A nanobody against a deazaflavin-dependent nitroreductase

The site posed a problem of mixed chemistry. A helix displayed aliphatic side chains beside a glutamate and a histidine, and the surrounding loops offered aromatic rings, acidic groups and exposed backbone. A binder had to cover the nonpolar surface while compensating any polar group that it took away from water. The target was a bacterial deazaflavin-dependent oxidoreductase of the nitroreductase family, and the binder was a nanobody of 118 residues. All structures and binding effects described here were computed, and none was measured.

Target sequence: MPVRAMAAGSGRDHSAGLRSAAMTNESSQESSQKGLSQKVEMEWETPSHDQIIEISRGHVMGMEMSDDDAVWCVAGMHHVLLHTIGRRSGDEHKVALPFWRDADGHRIVVGSFAGSTSDPSWVLNLRNREANPRVKVRIQGGMFWSEHVVLDGGPERDALWAALLEDRAWYADYQAKTDRVIPLVRLAETEAITD

Starting nanobody: QVQLVESGGGLVQPGGSLRLSCAASGFSIRSYFMIWVRQAPGKGPEWIAYILGLVSVIRDDSTKGRFTISRDNAKNTLYLQMTSLKPEDTALYYCARVDIYRPLKIYRGPGTQVTVSS

Here is the predicted structure of the unmutated complex.
């Protein structure tokens, strides 16, 4: 499954105001008994790994069929469709990823994998520079080649992580679930792809 | 004050049909990944269908061709049309909103019971 690097609440330079949804309530078990029809509080749970994979595949399918904001700006976060070449198979893989913009306006995608103990496959593919010296990135209404940079650690990664957390604090929760350093990837627009 | 309220369940004979509804309030279903989940007695929850944008998928092979997911954005309502019902379709059916990007959560309604029995 392509993992999003989730869950980056990214936006096209406008995401700062979209982080907080006022639309949350916990659900209640009492109203599940038919016949009361009272206001029902929603229950929530963390998706499983397999559920995350299934959702991501559905998202890619939607992005390939439409330029609608409903698929490119999910839950208030803008996304890219990242193409990678499988490091073992040589096959093309596609993953839907929300992005965050750094201070210079570059798109950053996050290899959080919801706090999983392992890096997502798309990160592993990007580390294979022979297979992925540059990657194709589709955005809403466009496409470009990116000579991507994987930031696995060090001062630059840590500075970007700190800035990300100021905007999207929930990534701290993902980091708390794992001992791995969650990688960041910069997807600079190296060359526009025109048909 | 996000809410999902399912309806339309009930007792039905094998071969019958039901249409489940999920009325959503406090958010627009157009902007979210929406799913139907069922949980049969003694089994874990099973995702059976989902919808995002123009894409809809029936996940479970045993329900392909019999179940259809749809939505009416103007009414903010999600639907599951079920036909050719079988006893193994007996379950509690929930709709859910999936927030896969911030934070990673599935929000569920209380469910509606579907019972398929002679």
């Amino acid at each position: 499954m392509p993992v999003r690097a989730m869950a980056a609440g990214s936006g096209r330079d406008h995401s700062a105001g979209l982080r907080s949804a006022a639309m949350t309530n916990e659900s209640s078990q009492e109203s599940s008994q038919k016949g009361l029809s009272q206001k029902v509080e929603m229950e929530w749970e963390t998706p499983s790994h397999d559920q995350i994979i299934e959702i991501s595949r559905g998202h890619v399918m939607g992005m390939e069929m439409s330029d609608d904001d409903a698929v490119w700006c999910v839950a208030g976060m803008h996304h890219v469709l990242l193409h990678t070449i499988g490091r073992r198979s040589g096959d093309e893989h596609k993953v839907a990823l929300p992005f965050w913009r750094d201070a210079d306006g570059h798109r950053i995608v996050v290899g959080s994998f919801a706090g999983s103990t392992s890096d997502p496959s798309w990160v592993l593919n990007l580390r294979n520079r022979e297979a992925n010296p540059r990657v194709k990135v589709r955005i809403q209404g466009g496409m470009f080649w990116s000579e991507h940079v994987v930031l696995d650690g060090g001062p630059e990664r840590d500075a970007l992580w700190a800035a990300l957390l100021e905007d999207r604090a929930w990534y701290a929760d993902y980091q708390a679930k794992t001992d791995r350093v969650i990688p960041l990837v910069r997807l600079a627009e190296t060359e526009a792809i025109t048909d | 004050q996000v809410q999902l309220v399912e309806s339309g369940g009930g007792l039905v004979q094998p071969g019958g049909s039901l249409r489940l509804s999920c009325a959503a309030s406090g958010f627009s279903i157009r902007s979210y990944f929406m799913i139907w989940v069922r949980q049969a007695p003694g089994k874990g929850p099973e995702w059976i269908a989902y919808i995002l944008g123009l894409v809809s998928v029936i996940r479970d092979d045993s329900t392909k061709g019999r179940f259809t997911i749809s939505r009416d954005n103007a009414k903010n309502t999600l639907y599951l049309q079920m036909t050719s019902l079988k006893p193994e379709d007996t379950a509690l059916y929930y709709c859910a909103r999936v927030d896969i990007y911030r934070p990673l959560k599935i929000y569920r309604g209380p469910g509606t019971q579907v019972t398929v029995s002679s």

Residues were numbered sequentially along each chain, not by an antibody scheme. In the starting model, the nanobody's second binding loop, CDR2, lay along the target helix that carried Glu54, Ile55 and His59. CDR3 reached the target's Pro98 and Trp170 and paired its backbone with the target loop at Glu45. Each round made one or more swaps in the best nanobody so far, called the parent.

Round 1. Gly53 in CDR2, which only grazed the target's Ala70 and Val71, was changed to Tyr. With this swap, the binder was predicted to grip the target about as well as the parent, and Gly53 stayed. The new side chain formed a hydrogen bond with target Ser66 and lay against Asp68, Ala70 and Val71. The pose shifted, however, and the binder's Val2 and Leu4 left target Met42, so gains and losses may have cancelled.

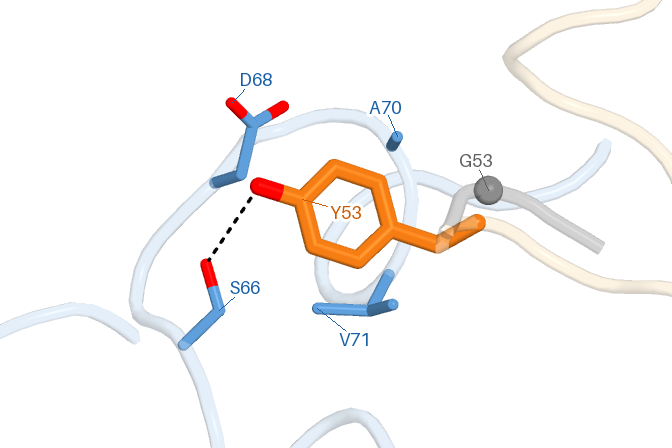
Gly53 to Tyr, with the old side chain in gray, the new one in orange, and target Ser66, Asp68, Ala70 and Val71 in blue. Dashes in these pictures mark polar contacts in a single prediction; the text goes by what most predictions agree on, which may be fewer bonds.

Round 2. The swaps were Phe33 to Gln, Tyr50 to Arg and Ile106 to Tyr, one in each CDR. Phe33 had rested on target Ile55, and Tyr50 on target Glu54 and Gly58, while Ile106 had paired backbones with target Glu45 and touched Pro47. After these swaps, the binder showed a large loss in predicted affinity and was discarded. No reliable complex emerged. Replacing two rings on the helix with polar chains was a plausible cause, but the three effects could not be separated.

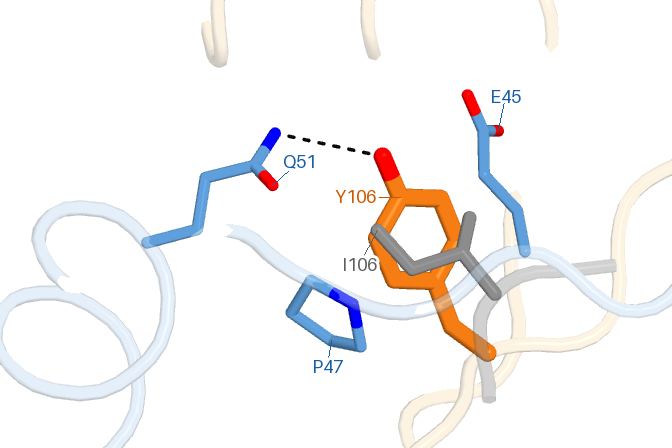
Ile106 to Tyr, beside target Glu45, Pro47 and Gln51.

Round 3. Arg30 to Leu in CDR1 was combined with Leu52 to Tyr and Val55 to Ser in CDR2. Arg30 had formed a salt bridge with target Asp68, Leu52 had touched target His59, and Val55 had covered target Gly62 and Met65. The variant was predicted to bind far worse, and the parent stood. Its position on the target was uncertain. The lost charge pair, the added bulk and the smaller nonpolar surface at position 55 could each have contributed.

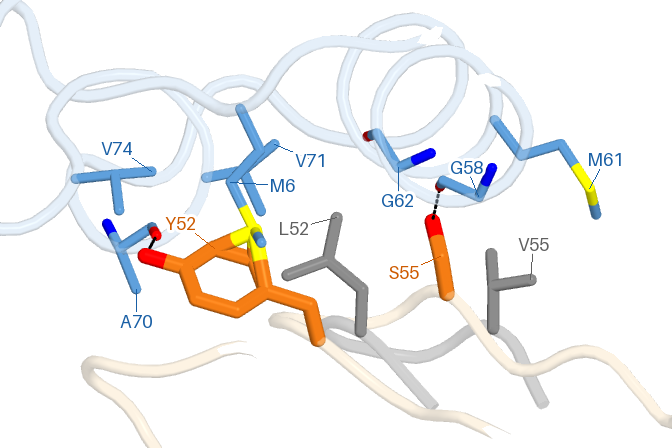
Leu52 to Tyr and Val55 to Ser, among target residues including Gly58, Met61, Gly62, Ala70, Val71 and Val74.

Round 4. Tyr32 to Ser in CDR1 accompanied Ile100 to Leu and Lys105 to Arg in CDR3. The old residues had touched the target's Ala75, Ile55 and Trp44, respectively. Set against the parent, the variant was inferior in computed binding and was dropped. Arg105 still met target Trp44, but Ser32 had no stable partner and Leu100 lay against target Val74 instead. The binder's Tyr101 also lost target Val74, His79 and Pro98, which suggested that the swaps together had unseated CDR3.

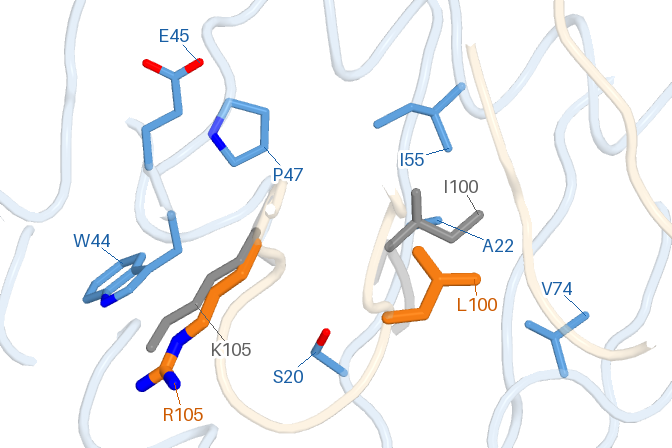
Ile100 to Leu and Lys105 to Arg near target Trp44, Pro47, Ile55 and Val74, with the parent laid onto the new pose.

Round 5. Tyr50, lying against target Glu54 and Gly58, was changed to Gly. With this swap, the binder was predicted to grip the target far worse, so Tyr50 remained. The variant could not be placed with confidence. Glycine removed the whole side chain and freed the backbone, which probably deprived CDR2 of a support against the helix.

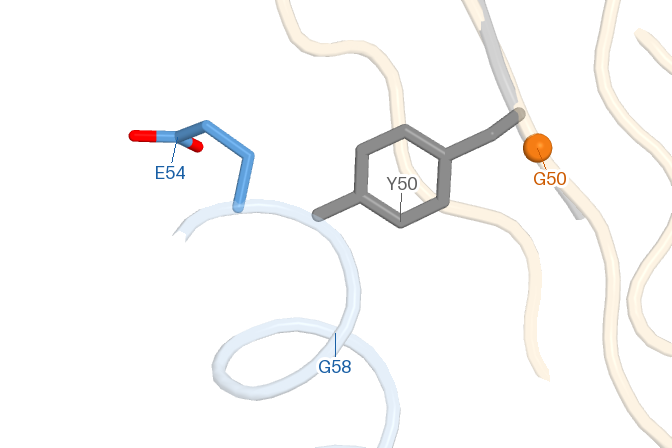
Tyr50 to Gly, opposite target Glu54 and Gly58.

Round 6. Ser56 in CDR2, which had no lasting contact with the target, was changed to Tyr. After this swap, the binder showed a large gain in predicted affinity and became the parent. Tyr56 had no lasting contact either, so its own interactions did not explain the result. The effect may have been indirect: in the shifted pose, the binder's Tyr50 reached target Ile55 and its Ile100 reached target Ile52 and Ser56, although its Tyr101 left target Met77.

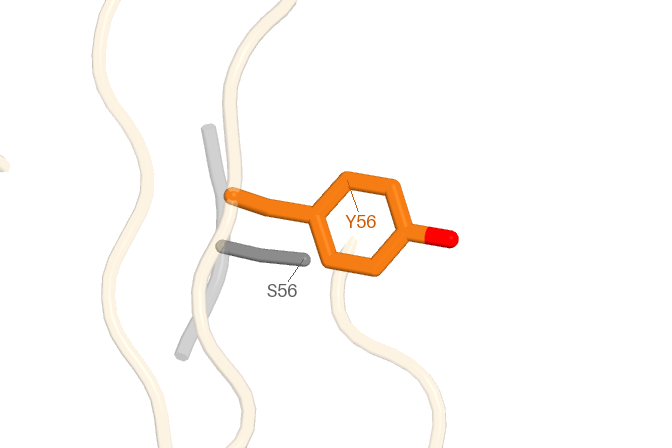
Ser56 to Tyr in the binder, with no target residue near enough to be drawn.

Round 7. The swaps were Arg30 to Pro, Tyr50 to Arg and, in CDR3, Val98 to Ala. Arg30 had paired with target Asp68, Tyr50 had covered target Glu54 and Ile55, and Val98 had just brushed that isoleucine. The variant was predicted to bind far worse and was set aside. It gave no dependable structure. Arg50 was shared with round 2, which cast suspicion on it without isolating it.

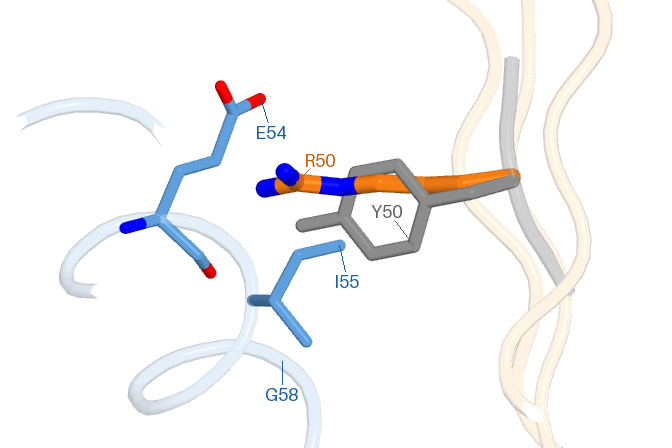
Tyr50 to Arg near target Glu54, Ile55 and Gly58, with the variant laid onto the parent's pose.

Round 8. Leu52 to Phe was joined by Lys105 to Gly and Ile106 to Leu. Leu52 had sat among target His59, Val71 and Val74, Lys105 on target Trp44, and Ile106 against target Glu45 and Pro47. Compared with the parent, the variant was far inferior in modelled binding and was not kept. Phe52 and Leu106 preserved their predecessors' contacts, but Gly105 hardly reached the target, and the binder's Ile100 slipped off target Ile52. Losing the lysine's methylene groups from the indole was one possible cause, and the larger residue at position 52 another.

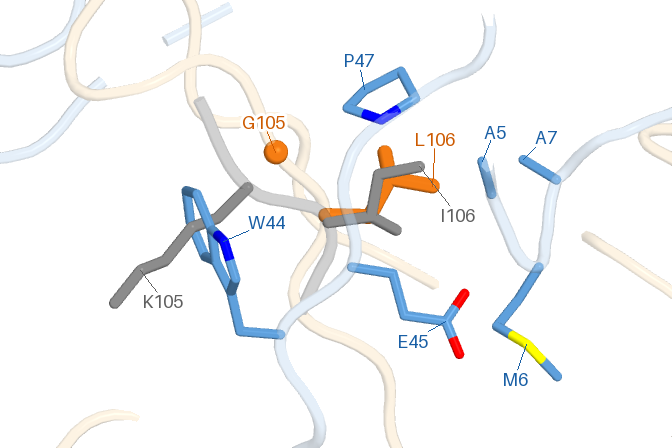
Ile106 to Leu and Lys105 to Gly near target Trp44, Glu45 and Pro47, with the parent laid onto the new pose.

Round 9. Leu52, in contact with target His59, Val71 and Val74, was changed to Tyr on its own. With this swap, the binder was expected to grip the target far worse, and leucine was retained. No trustworthy pose was obtained. Taken with rounds 3 and 8, the result suggested that this niche suited a compact aliphatic group better than a long, rigid aromatic one.

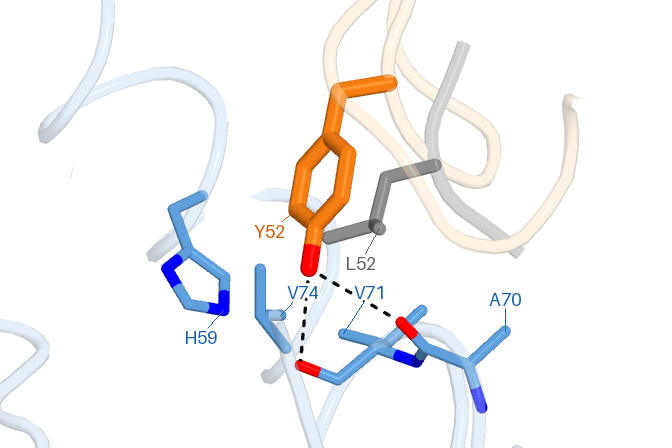
Leu52 to Tyr, beside target His59, Ala70, Val71 and Val74.

Round 10. Leu54 in CDR2, which had no consistent partner on the target, was changed to Pro. After this swap, the binder showed a gain in predicted affinity, and Pro54 joined Tyr56 in the parent. The proline settled against target Asp68, while the binder's Leu52 lost target His59 as the pose moved. Because proline restricts backbone rotation, it may have steadied the loop as well as adding a contact.

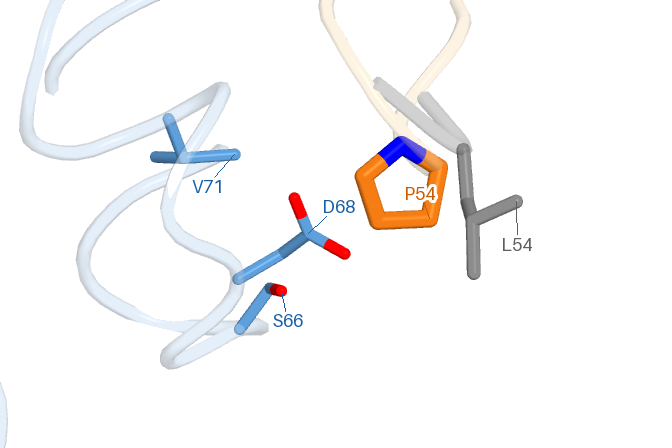
Leu54 to Pro, near target Ser66, Asp68 and Val71.

Round 11. Tyr50, still covering target Glu54 and Ile55, was changed to Lys. The variant was predicted to bind worse and was rejected. Lys50 formed a salt bridge with target Glu54 but gave up Ile55. An ion pair must repay the cost of stripping water from both charges, and this one was apparently worth less than the ring's broad contact. That reading also fitted the glycine and arginine variants.

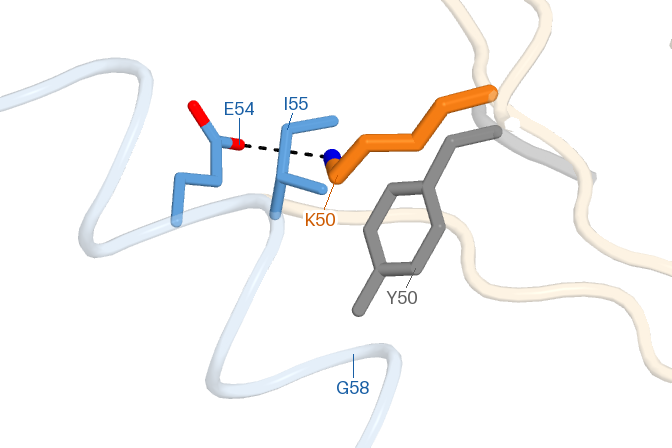
Tyr50 to Lys, facing target Glu54, Ile55 and Gly58.

Round 12. Tyr101 in CDR3 was changed to His. The tyrosine had formed a hydrogen bond with target His59 and lodged against Val74, His79 and Pro98. Set beside the parent, the variant was far inferior in computed binding, and Tyr101 stayed. His101 touched target Ala75 and Met77 instead, and the binder's Tyr50 and Ile100 lost target Ile55 and Ile52, respectively. The smaller, more polar ring probably could not fill the same recess or hold the pose.

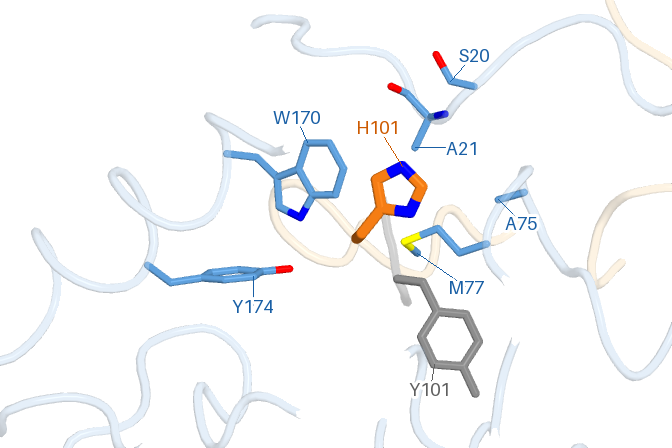
Tyr101 to His near target Ala75, Met77, Trp170 and Tyr174, with the parent laid onto the new pose.

Round 13. The swaps were Ser31 to Phe in CDR1, Ile100 to Val and Tyr101 to Phe. Ser31 had paired backbones with target Ala75, Ile100 had covered target Ile52, Ile55 and Ser56, and Tyr101 had been hydrogen-bonded to target His59. With these swaps, the binder was predicted to grip the target worse, and none was kept. Phe31 preserved the backbone bond and added target Asp69 and Ala70. Val100 scarcely reached the helix, however, and Phe101 kept target Val74 and Pro98 but lost His59 and His79. The missing methylene and hydroxyl groups were both plausible causes, though neither was tested alone.

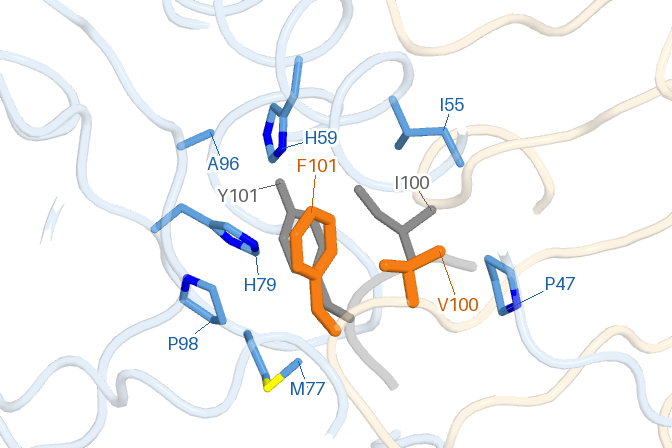
Tyr101 to Phe and Ile100 to Val, among target residues including Ile55, His59, Met77, His79 and Pro98.

Round 14. Ser31 to Gly, Val57 to Phe and Arg102 to Ala changed one residue in each CDR. Ser31 had bonded to the backbone of target Ala75, Val57 had skimmed target Met61, and Arg102 had leaned on target Trp170. After these swaps, the binder showed a gain in predicted affinity, and all three passed into the parent. Gly31 and Ala102 maintained the old contacts. Phe57 lay between Gly58 and Met61 of the target helix and Val3 and Ala5 of the target's N-terminal strand, while the binder's Pro54 and Tyr56 gained backbone hydrogen bonds to target Ala8 and Met6. The ring may have helped to secure that strand, although the gain belonged to the swaps jointly.

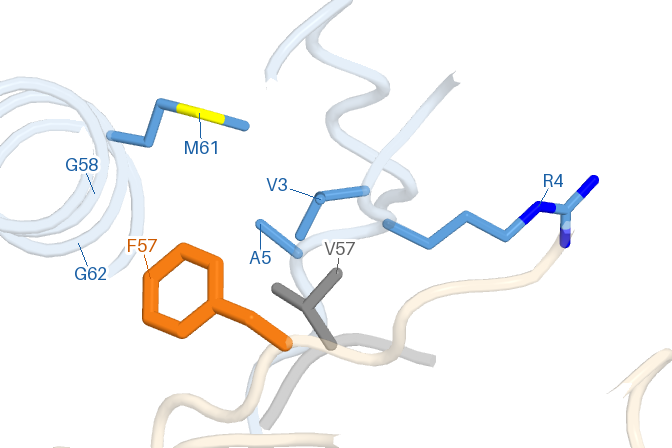
Val57 to Phe, with target Val3, Arg4, Ala5, Gly58, Met61 and Gly62.

Round 15. Tyr56, which now touched target Met6 and paired with its backbone, was changed to His. The variant was predicted to bind about as well, and the parent was unchanged. His56 made the same contacts. A backbone hydrogen bond needs no particular side chain, and either ring seemed adequate against the methionine.

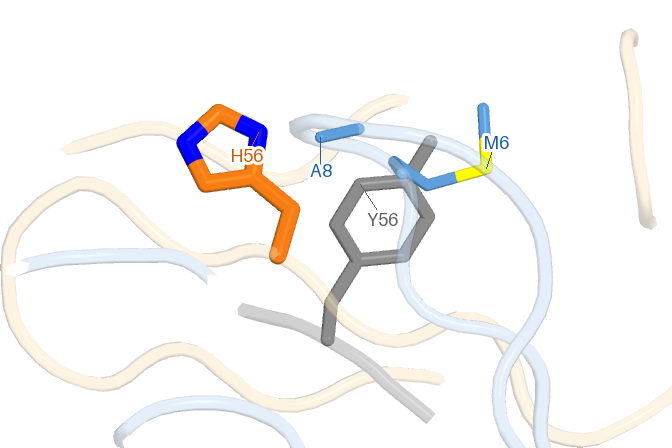
Tyr56 to His, beside target Met6 and Ala8.

Round 16. Phe57, in contact with target Val3, Ala5, Gly58 and Met61, was changed to Asn. Set against the parent, the variant was inferior in predicted binding, and Phe57 stayed. Asn57 found no stable partner, and in the altered pose the binder's Pro54 lost its bond to target Ala8 and its Tyr50 left target Glu54. This single swap supported the inference that a large nonpolar group was useful between helix and strand.

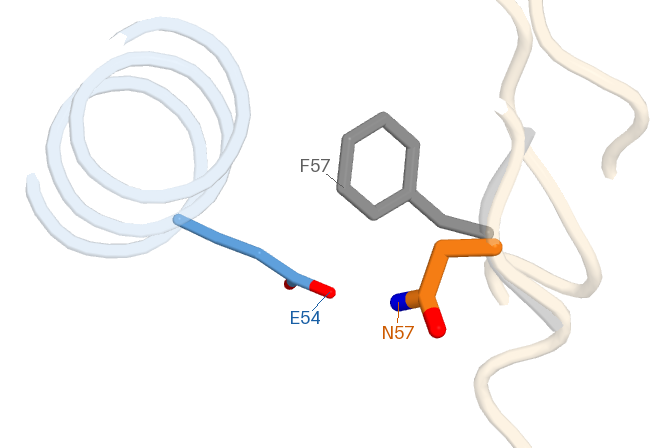
Phe57 to Asn, with target Glu54 drawn and the parent laid onto the new pose.

The best design was the one from round 14, which carried Ser31 to Gly, Leu54 to Pro, Ser56 to Tyr, Val57 to Phe and Arg102 to Ala. It was predicted to bind far better than the starting nanobody, and its interface was modelled with confidence.

Final nanobody: QVQLVESGGGLVQPGGSLRLSCAASGFSIRGYFMIWVRQAPGKGPEWIAYILGPVYFIRDDSTKGRFTISRDNAKNTLYLQMTSLKPEDTALYYCARVDIYAPLKIYRGPGTQVTVSS

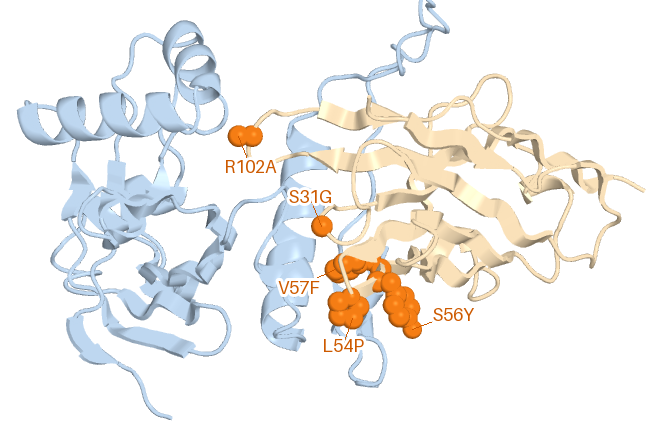
The whole final complex, with the target in pale blue, the binder in pale orange and the side chains that differ from the start as orange spheres.

The predictions favored a binder that covered the target helix with closely fitted, largely nonpolar side chains. Single swaps supported Tyr50 over target Glu54 and Ile55, Leu52 beside target Val71 and Val74, Phe57 between the helix and the N-terminal strand, and Tyr101 hydrogen-bonded to target His59. Combined swaps gave weaker grounds for keeping the binder's Phe33, Ile100 and Lys105. In CDR2, proline was favored at position 54 and a ring, either Tyr or His, at 56, while small residues were accepted at binder positions 31 and 102. Backbone pairing flanked this core, with CDR2 along target Arg4 to Ala8 and the binder's Ile106 and Arg108 along target Glu45 and Glu43, backed by salt bridges from binder Asp60 to target Arg4 and binder Arg108 to target Glu43. The predictions argued against removing the binder's ring at 50 or trading it for a positive charge, putting an aromatic residue at 52, and placing smaller polar residues at 57 or 101.